# Side-chain changes in a minibinder against a CSN8/PSMD8/EIF3K domain protein

The starting design is a 90-residue minibinder that lays its fourth helix against a CSN8/PSMD8/EIF3K domain-containing protein from Endopterygota. The target sequence may represent just one domain of that protein.

Starting design: SLMSEIQQRAQEALQAAQNGAGRSVLLKKMKALIKVAKESDSKDLRDLGKEAKKIRKKLKKAKKSEMKKVVKEIQIVSMAVLDKVEDLSQ

Target: MAEAMKQTVGSMLKGIERYNPDNLPTLERYVEVQSRENSYDLEANLAVLKLYQFNPLSFNIDITCQILLKALTNLPHTDFILCKCLLYDKQKKSKEI

Modelled complex:
């Protein structure tokens, strides 16, 4: 599903078309597909948030939460790598750095 | 500043379009936006000014049945200008 939508979504993000609020239903469905299929498209997700900024009546809390949770998922990968480097009784410096 | 004036004109055009302003008001707001955008040092803002000019030409000729689409184009280009101004202010 995510691969099938990627070309359609890509065309929605070209140029000023990314500001077209009529694209929101398709972009929001794409956010939901990312959550179900463990894929991640930050550019599309940021475009949704930008559309909410300029169109506040279209704000969708569920979609926003999915976008934020997906972004947090990417943060643990960085922390995981740092923890592995420090496993051999090294300092707790990873918490500071 | 010019960037502040571009922001103001784009916000006025967006608000006029969102509030259902008539053709005459929209033509005036677009003309003001186009003028200041074309003066920008940013190529992207100058290009958006050219797009706004194309849309204003459509607005002049728009039949009643075409007005909804043209008004949406005004909203879109105005948002694009506002977003670019925000990026350049970072």

Along the middle of the helix, binder residues I76, M79, A80 and L82 cover a largely hydrophobic patch formed by target I16, Y19 and F54. Charged residues flank them: binder K72 pairs with target D22 at one end, and binder D83 and E86 pair with target K50 at the other.

All structures and outcomes here are computed predictions, untested by experiment. Each variant is made from, and compared with, the best design so far, called the template. Replacements are always in the binder.

1. What does K72E do in helix 4? The variant is predicted to bind much more weakly. The lysine forms a salt bridge with target D22, and with glutamate there the binder cannot be placed reliably. Setting one negative charge beside another probably turns attraction into repulsion.

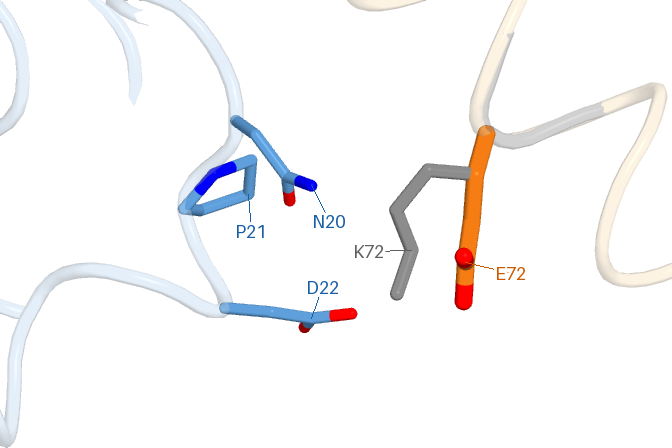
K72E laid onto the template's pose near target N20, P21 and D22, with the old side chain gray, the new one orange and target residues blue. Only one of the repeated predictions is pictured each time, with dashes for its possible hydrogen bonds; the text follows the consensus of the predictions, so the two can differ.

2. How does A80Y + L82F fare? It ranks far worse. In the template, A80 fits against target I16 and Y19, while L82 rests on target F54. The variant has no dependable binding position. The aromatic rings may be too bulky for this face of helix 4, though their separate effects are unknown.

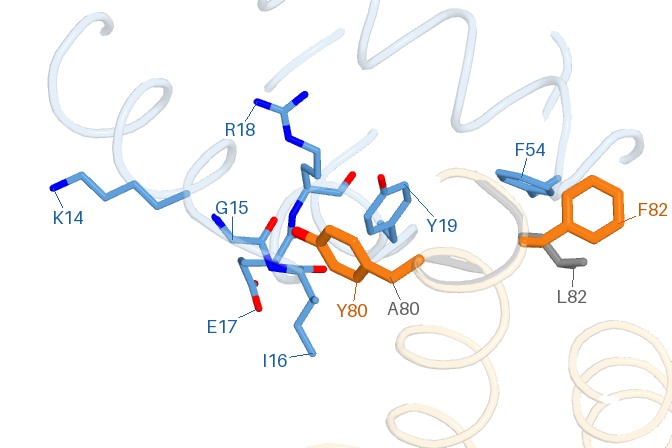
A80Y + L82F laid onto the template's pose, with target residues including I16, Y19 and F54.

3. What follows from I76V + D83G? The pair is predicted to destabilize the complex greatly. Binder I76 lies against target I16, Y19 and N20, and binder D83 makes a hydrogen bond to target Y19 and a salt bridge to target K50. The variant's placement is uncertain. Valine offers less hydrophobic surface, while glycine removes the carboxylate and tends to loosen helices, so either could contribute.

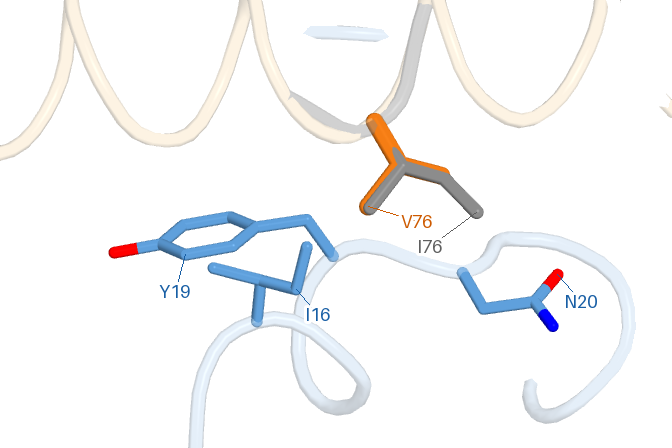
I76V laid onto the template's pose beside target I16, Y19 and N20.

4. What happens with Q15R, in helix 1? It ranks better and becomes the template. Neither glutamine nor arginine keeps a steady hold on the target, but binder Q18, about a turn along the helix, gains a hydrogen bond to target N55. The benefit may therefore be indirect, perhaps through a small shift in how helix 1 sits.

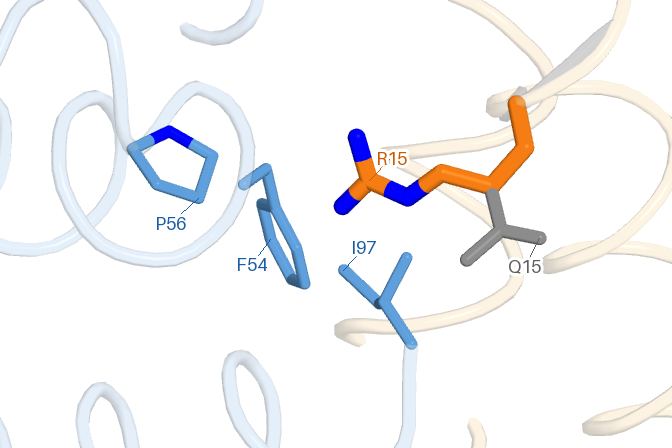
Q15R, with the old binder laid onto the new pose, and target F54, P56 and I97.

5. How does the template respond to A80M + D83Q? Predicted binding is much weaker, and no trustworthy arrangement of the chains emerges. Methionine may crowd target I16 and Y19 where alanine fits, and neutral glutamine cannot keep the aspartate's salt bridge to target K50. This variant does not separate those possibilities.

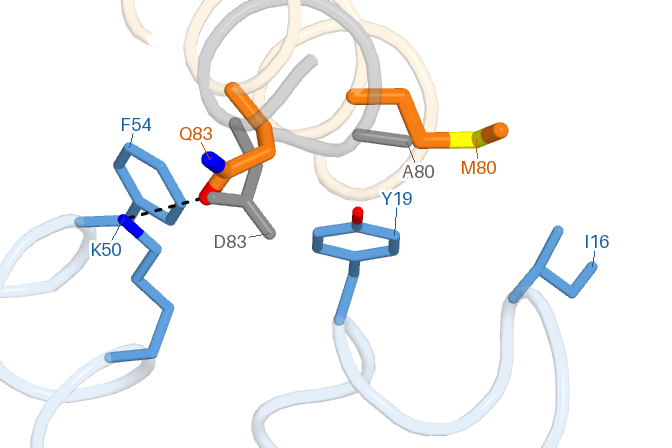
A80M + D83Q with target I16, Y19, K50 and F54.

6. What is the effect of K72Y? It ranks far worse. Tyrosine has no positive charge to offer target D22, and the binder's position becomes uncertain. Since an acidic and an aromatic replacement both fare badly, the likely common cause is loss of the lysine's salt bridge, beyond any repulsion from glutamate.

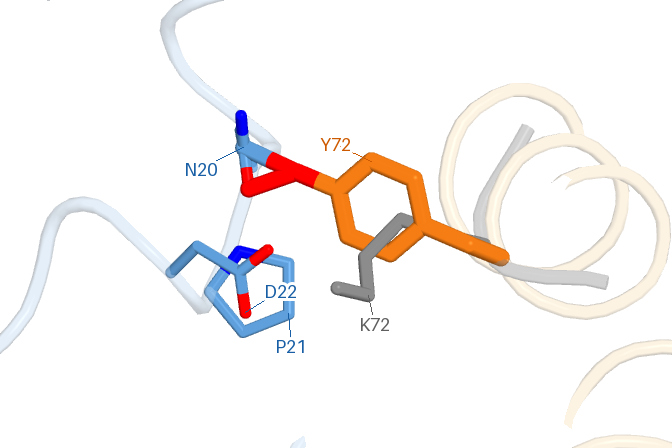
K72Y with target N20, P21 and D22.

7. Where does Q11V, in helix 1, leave the design? It is predicted to bind more weakly. The glutamine has no lasting contact with the target, whereas valine leans on target I97, so the contacts do not explain the decline. Valine's low preference for helices may cost more than the new contact returns.

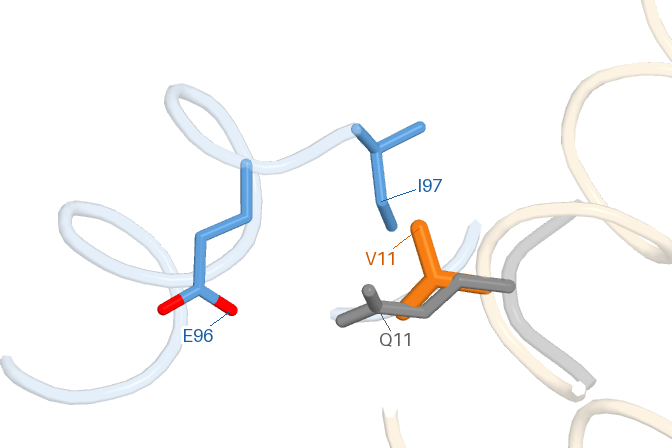
Q11V with target E96 and I97.

8. What comes of Q18V? It is predicted to destabilize the complex severely. In this template, binder Q18 reaches from helix 1 to hydrogen bond with target N55 and the backbone of target F54. Valine's side chain can make no such bonds, which plausibly explains why the variant lacks a reliable binding position.

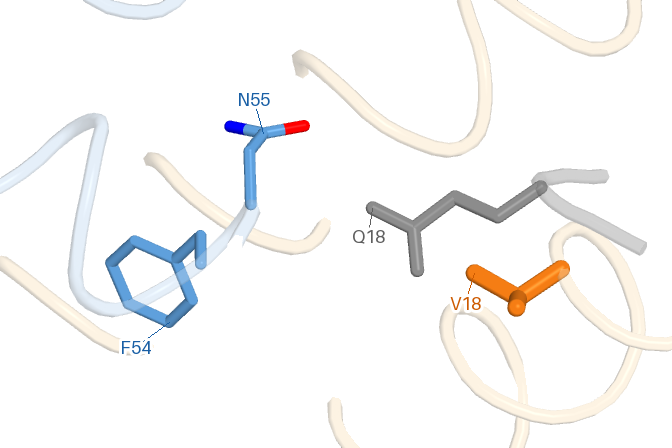
Q18V with target F54 and N55.

9. What does the charge reversal E86R do? It ranks about the same, and the template keeps E86. Glutamate forms salt bridges with target K50 and K93 but sits near the negative charge of target D89. Arginine pairs with D89 instead, and both side chains hydrogen bond to target Q53. This edge of the site carries both charges and seems able to accommodate either.

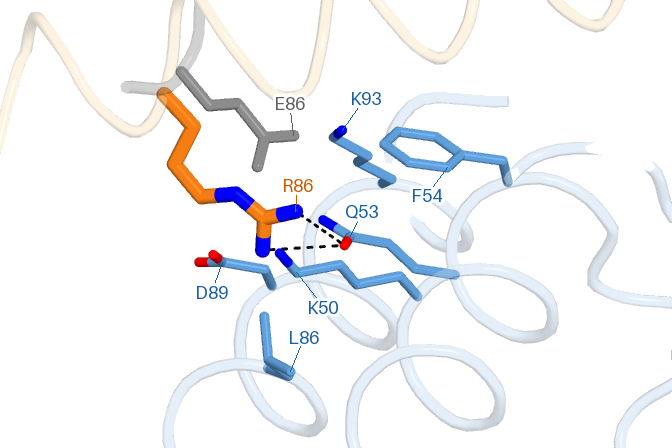
E86R with target residues including K50, Q53, D89 and K93.

10. How does Q75K, in helix 4, compare? It is predicted to bind much more weakly. Glutamine only grazes target P21 and N55, and lysine holds no steady contact. Elsewhere, binder K72 gains a hydrogen bond to target N20, but those from binder Q18 to target N55 and binder E86 to target Q53 disappear. A peripheral replacement can apparently unsettle bonds across the interface.

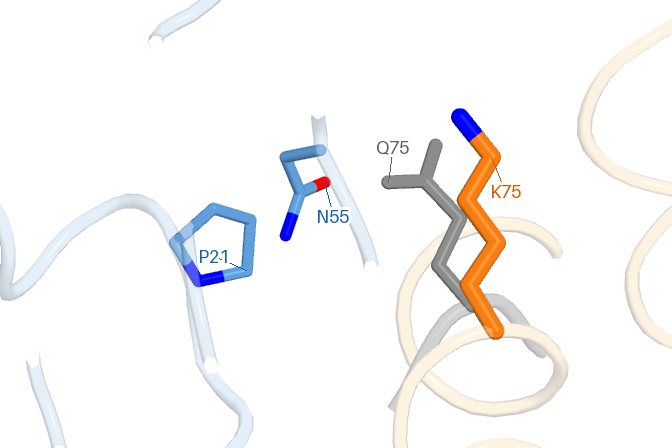
Q75K with target P21 and N55.

11. What happens with M79I? The variant ranks worse. Methionine spreads across target Y19, P21, F54 and N55, while isoleucine retains only the aromatic partners, Y19 and F54. Both side chains are hydrophobic, so methionine's length and flexibility probably make the difference.

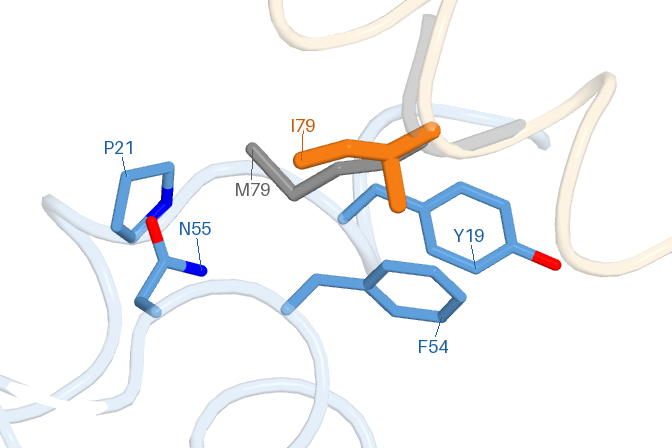
M79I with target Y19, P21, F54 and N55.

12. How does A80L fare? It is predicted to destabilize the complex greatly. Alanine's close fit against target I16 and Y19 gives way to an uncertain placement. This time position 80 changes alone, suggesting that there is little room there. The same crowding could account for the earlier variants carrying tyrosine or methionine at this position.

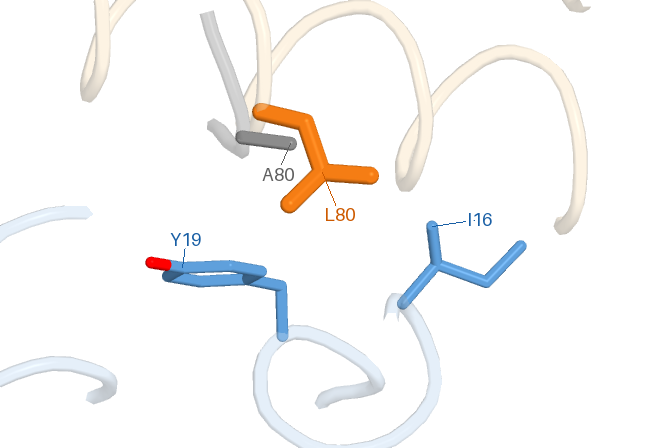
A80L with target I16 and Y19.

13. What follows from L14K, in helix 1? It ranks far worse. Leucine and lysine each just brush target F54, yet binder Q18 loses its hydrogen bonds to target N55 and the F54 backbone. Leucine may help hold helix 1 where those bonds can form.

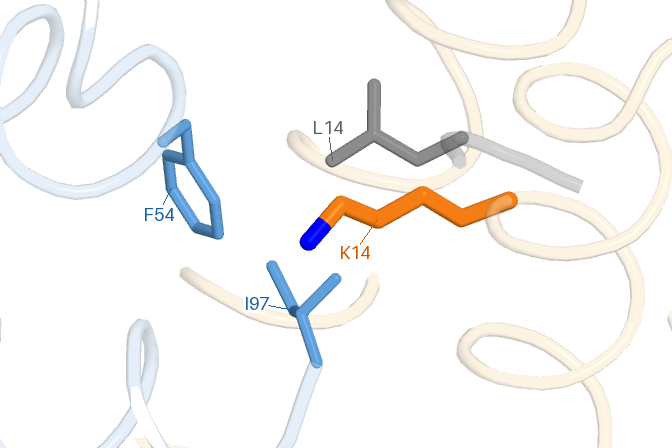
L14K with target F54 and I97.

14. What is the effect of I76L? The variant is predicted to bind more tightly and becomes the template, retaining Q15R. Leucine meets the same target residues as isoleucine: I16, Y19 and N20. Binder E51, in helix 3, now rests against target I16, and binder K72 hydrogen bonds to target N20, although binder Q18 loses its bonds to target F54 and N55. Leucine's different branching may let the binder settle more favorably toward the I16 side.

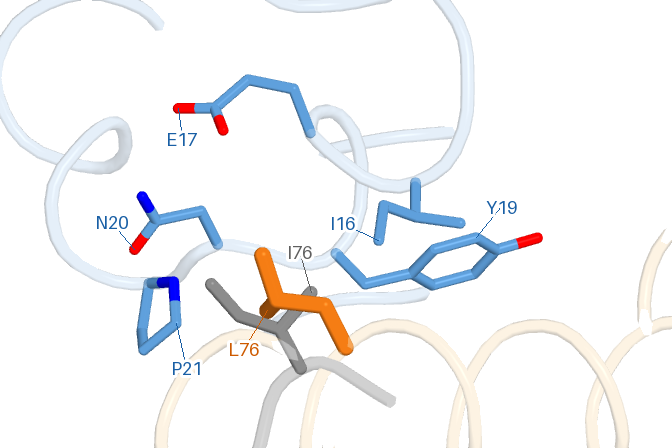
I76L with target residues including I16, Y19 and N20.

15. What comes of Q18R + E73L? It ranks better, and both replacements join the template. Binder Q18 no longer has a steady partner, whereas arginine restores the hydrogen bonds to target N55 and the F54 backbone, perhaps through its longer reach. At position 73, in helix 4, both side chains only skim target I16. Arginine makes the more visible change, but neither replacement is tried alone, so the gain belongs to the pair.

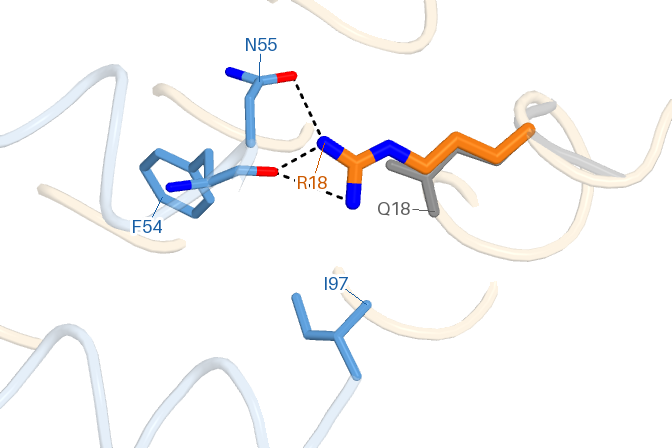
Q18R, with the old binder laid onto the new pose, and target F54, N55 and I97.

16. What does D83G do by itself? Binding is predicted to be much weaker. The hydrogen bond to target Y19 and the salt bridge to target K50 vanish, leaving glycine in faint contact with those residues and target F54. Binder R18 also loses its bond to target N55. The aspartate appears to be a polar anchor, although glycine's flexibility may add to the damage.

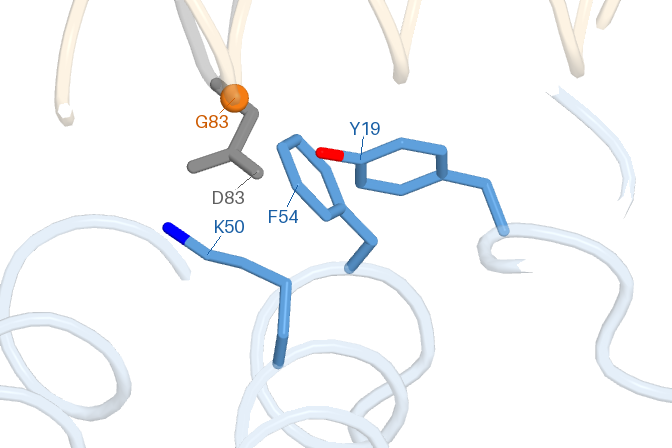
D83G with target Y19, K50 and F54.

17. How does L76Y compare? Its ranking is essentially unchanged, so L76 stays. Tyrosine keeps the contacts with target I16, Y19 and N20, extends to target P21 and hydrogen bonds to N20. Binder L14 also settles against target I97, but binder K72 loses its own bond to target N20. The gains and the loss may cancel, and the position evidently has room for a ring.

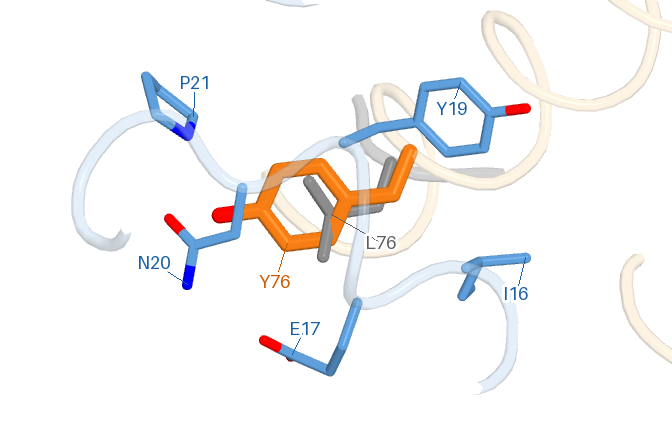
L76Y with target residues including I16, Y19, N20 and P21.

18. Where does Q7E + L14H, in helix 1, leave the design? It ranks far worse. Position 7 has no steady target contact before or after, and histidine gives up leucine's light touch on target I97. Binder R18 loses its hydrogen bonds to target N55 and the F54 backbone. The resemblance to L14K suggests a role for position 14, but Q7E cannot be excluded.

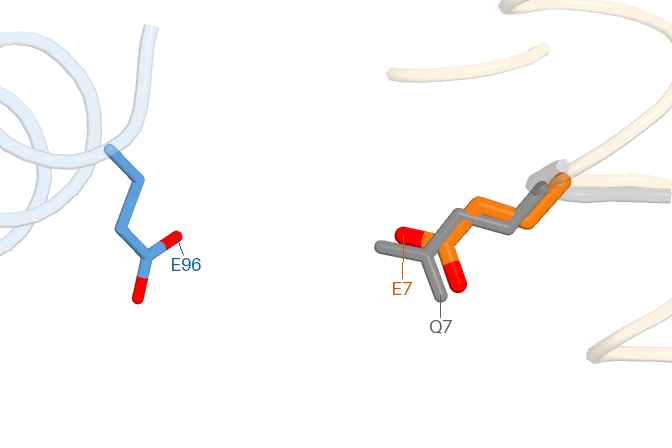
Q7E with target E96.

The best design overall carries Q15R + Q18R + E73L + I76L. It ranks far better than the starting design, and its interface is predicted with confidence.

Final design: SLMSEIQQRAQEALRAARNGAGRSVLLKKMKALIKVAKESDSKDLRDLGKEAKKIRKKLKKAKKSEMKKVVKLIQLVSMAVLDKVEDLSQ

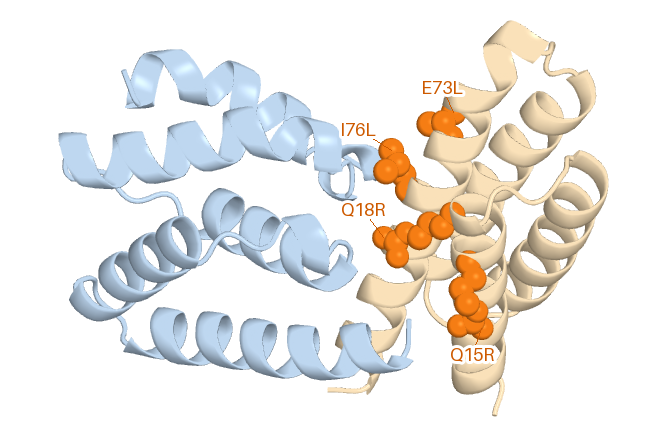
The whole final complex, with the target pale blue, the binder pale orange and side chains that differ from the start as orange spheres.

For this target, the predictions favor a helix with a hydrophobic center covering target I16, Y19 and F54. At binder position 76, leucine is preferred to isoleucine, and tyrosine does about as well as leucine. Position 79 favors methionine's reach, and position 80 favors the small alanine. Binder V77 and L82 complete this surface, though neither is changed alone.

Around that center, the predictions favor complementary polar groups: lysine at 72 for target D22, aspartate at 83 for target Y19 and K50, and a long hydrogen-bond donor at 18 for target N55 and the F54 backbone. Position 86 accepts glutamate or arginine. Arginine at 15, leucine at 14 and glutamine at 75 seem to help indirectly.

The changes to avoid are added bulk at 80, loss of the charges at 72 and 83, isoleucine at 79, valine at 11 or 18, and lysine at 14 or 75.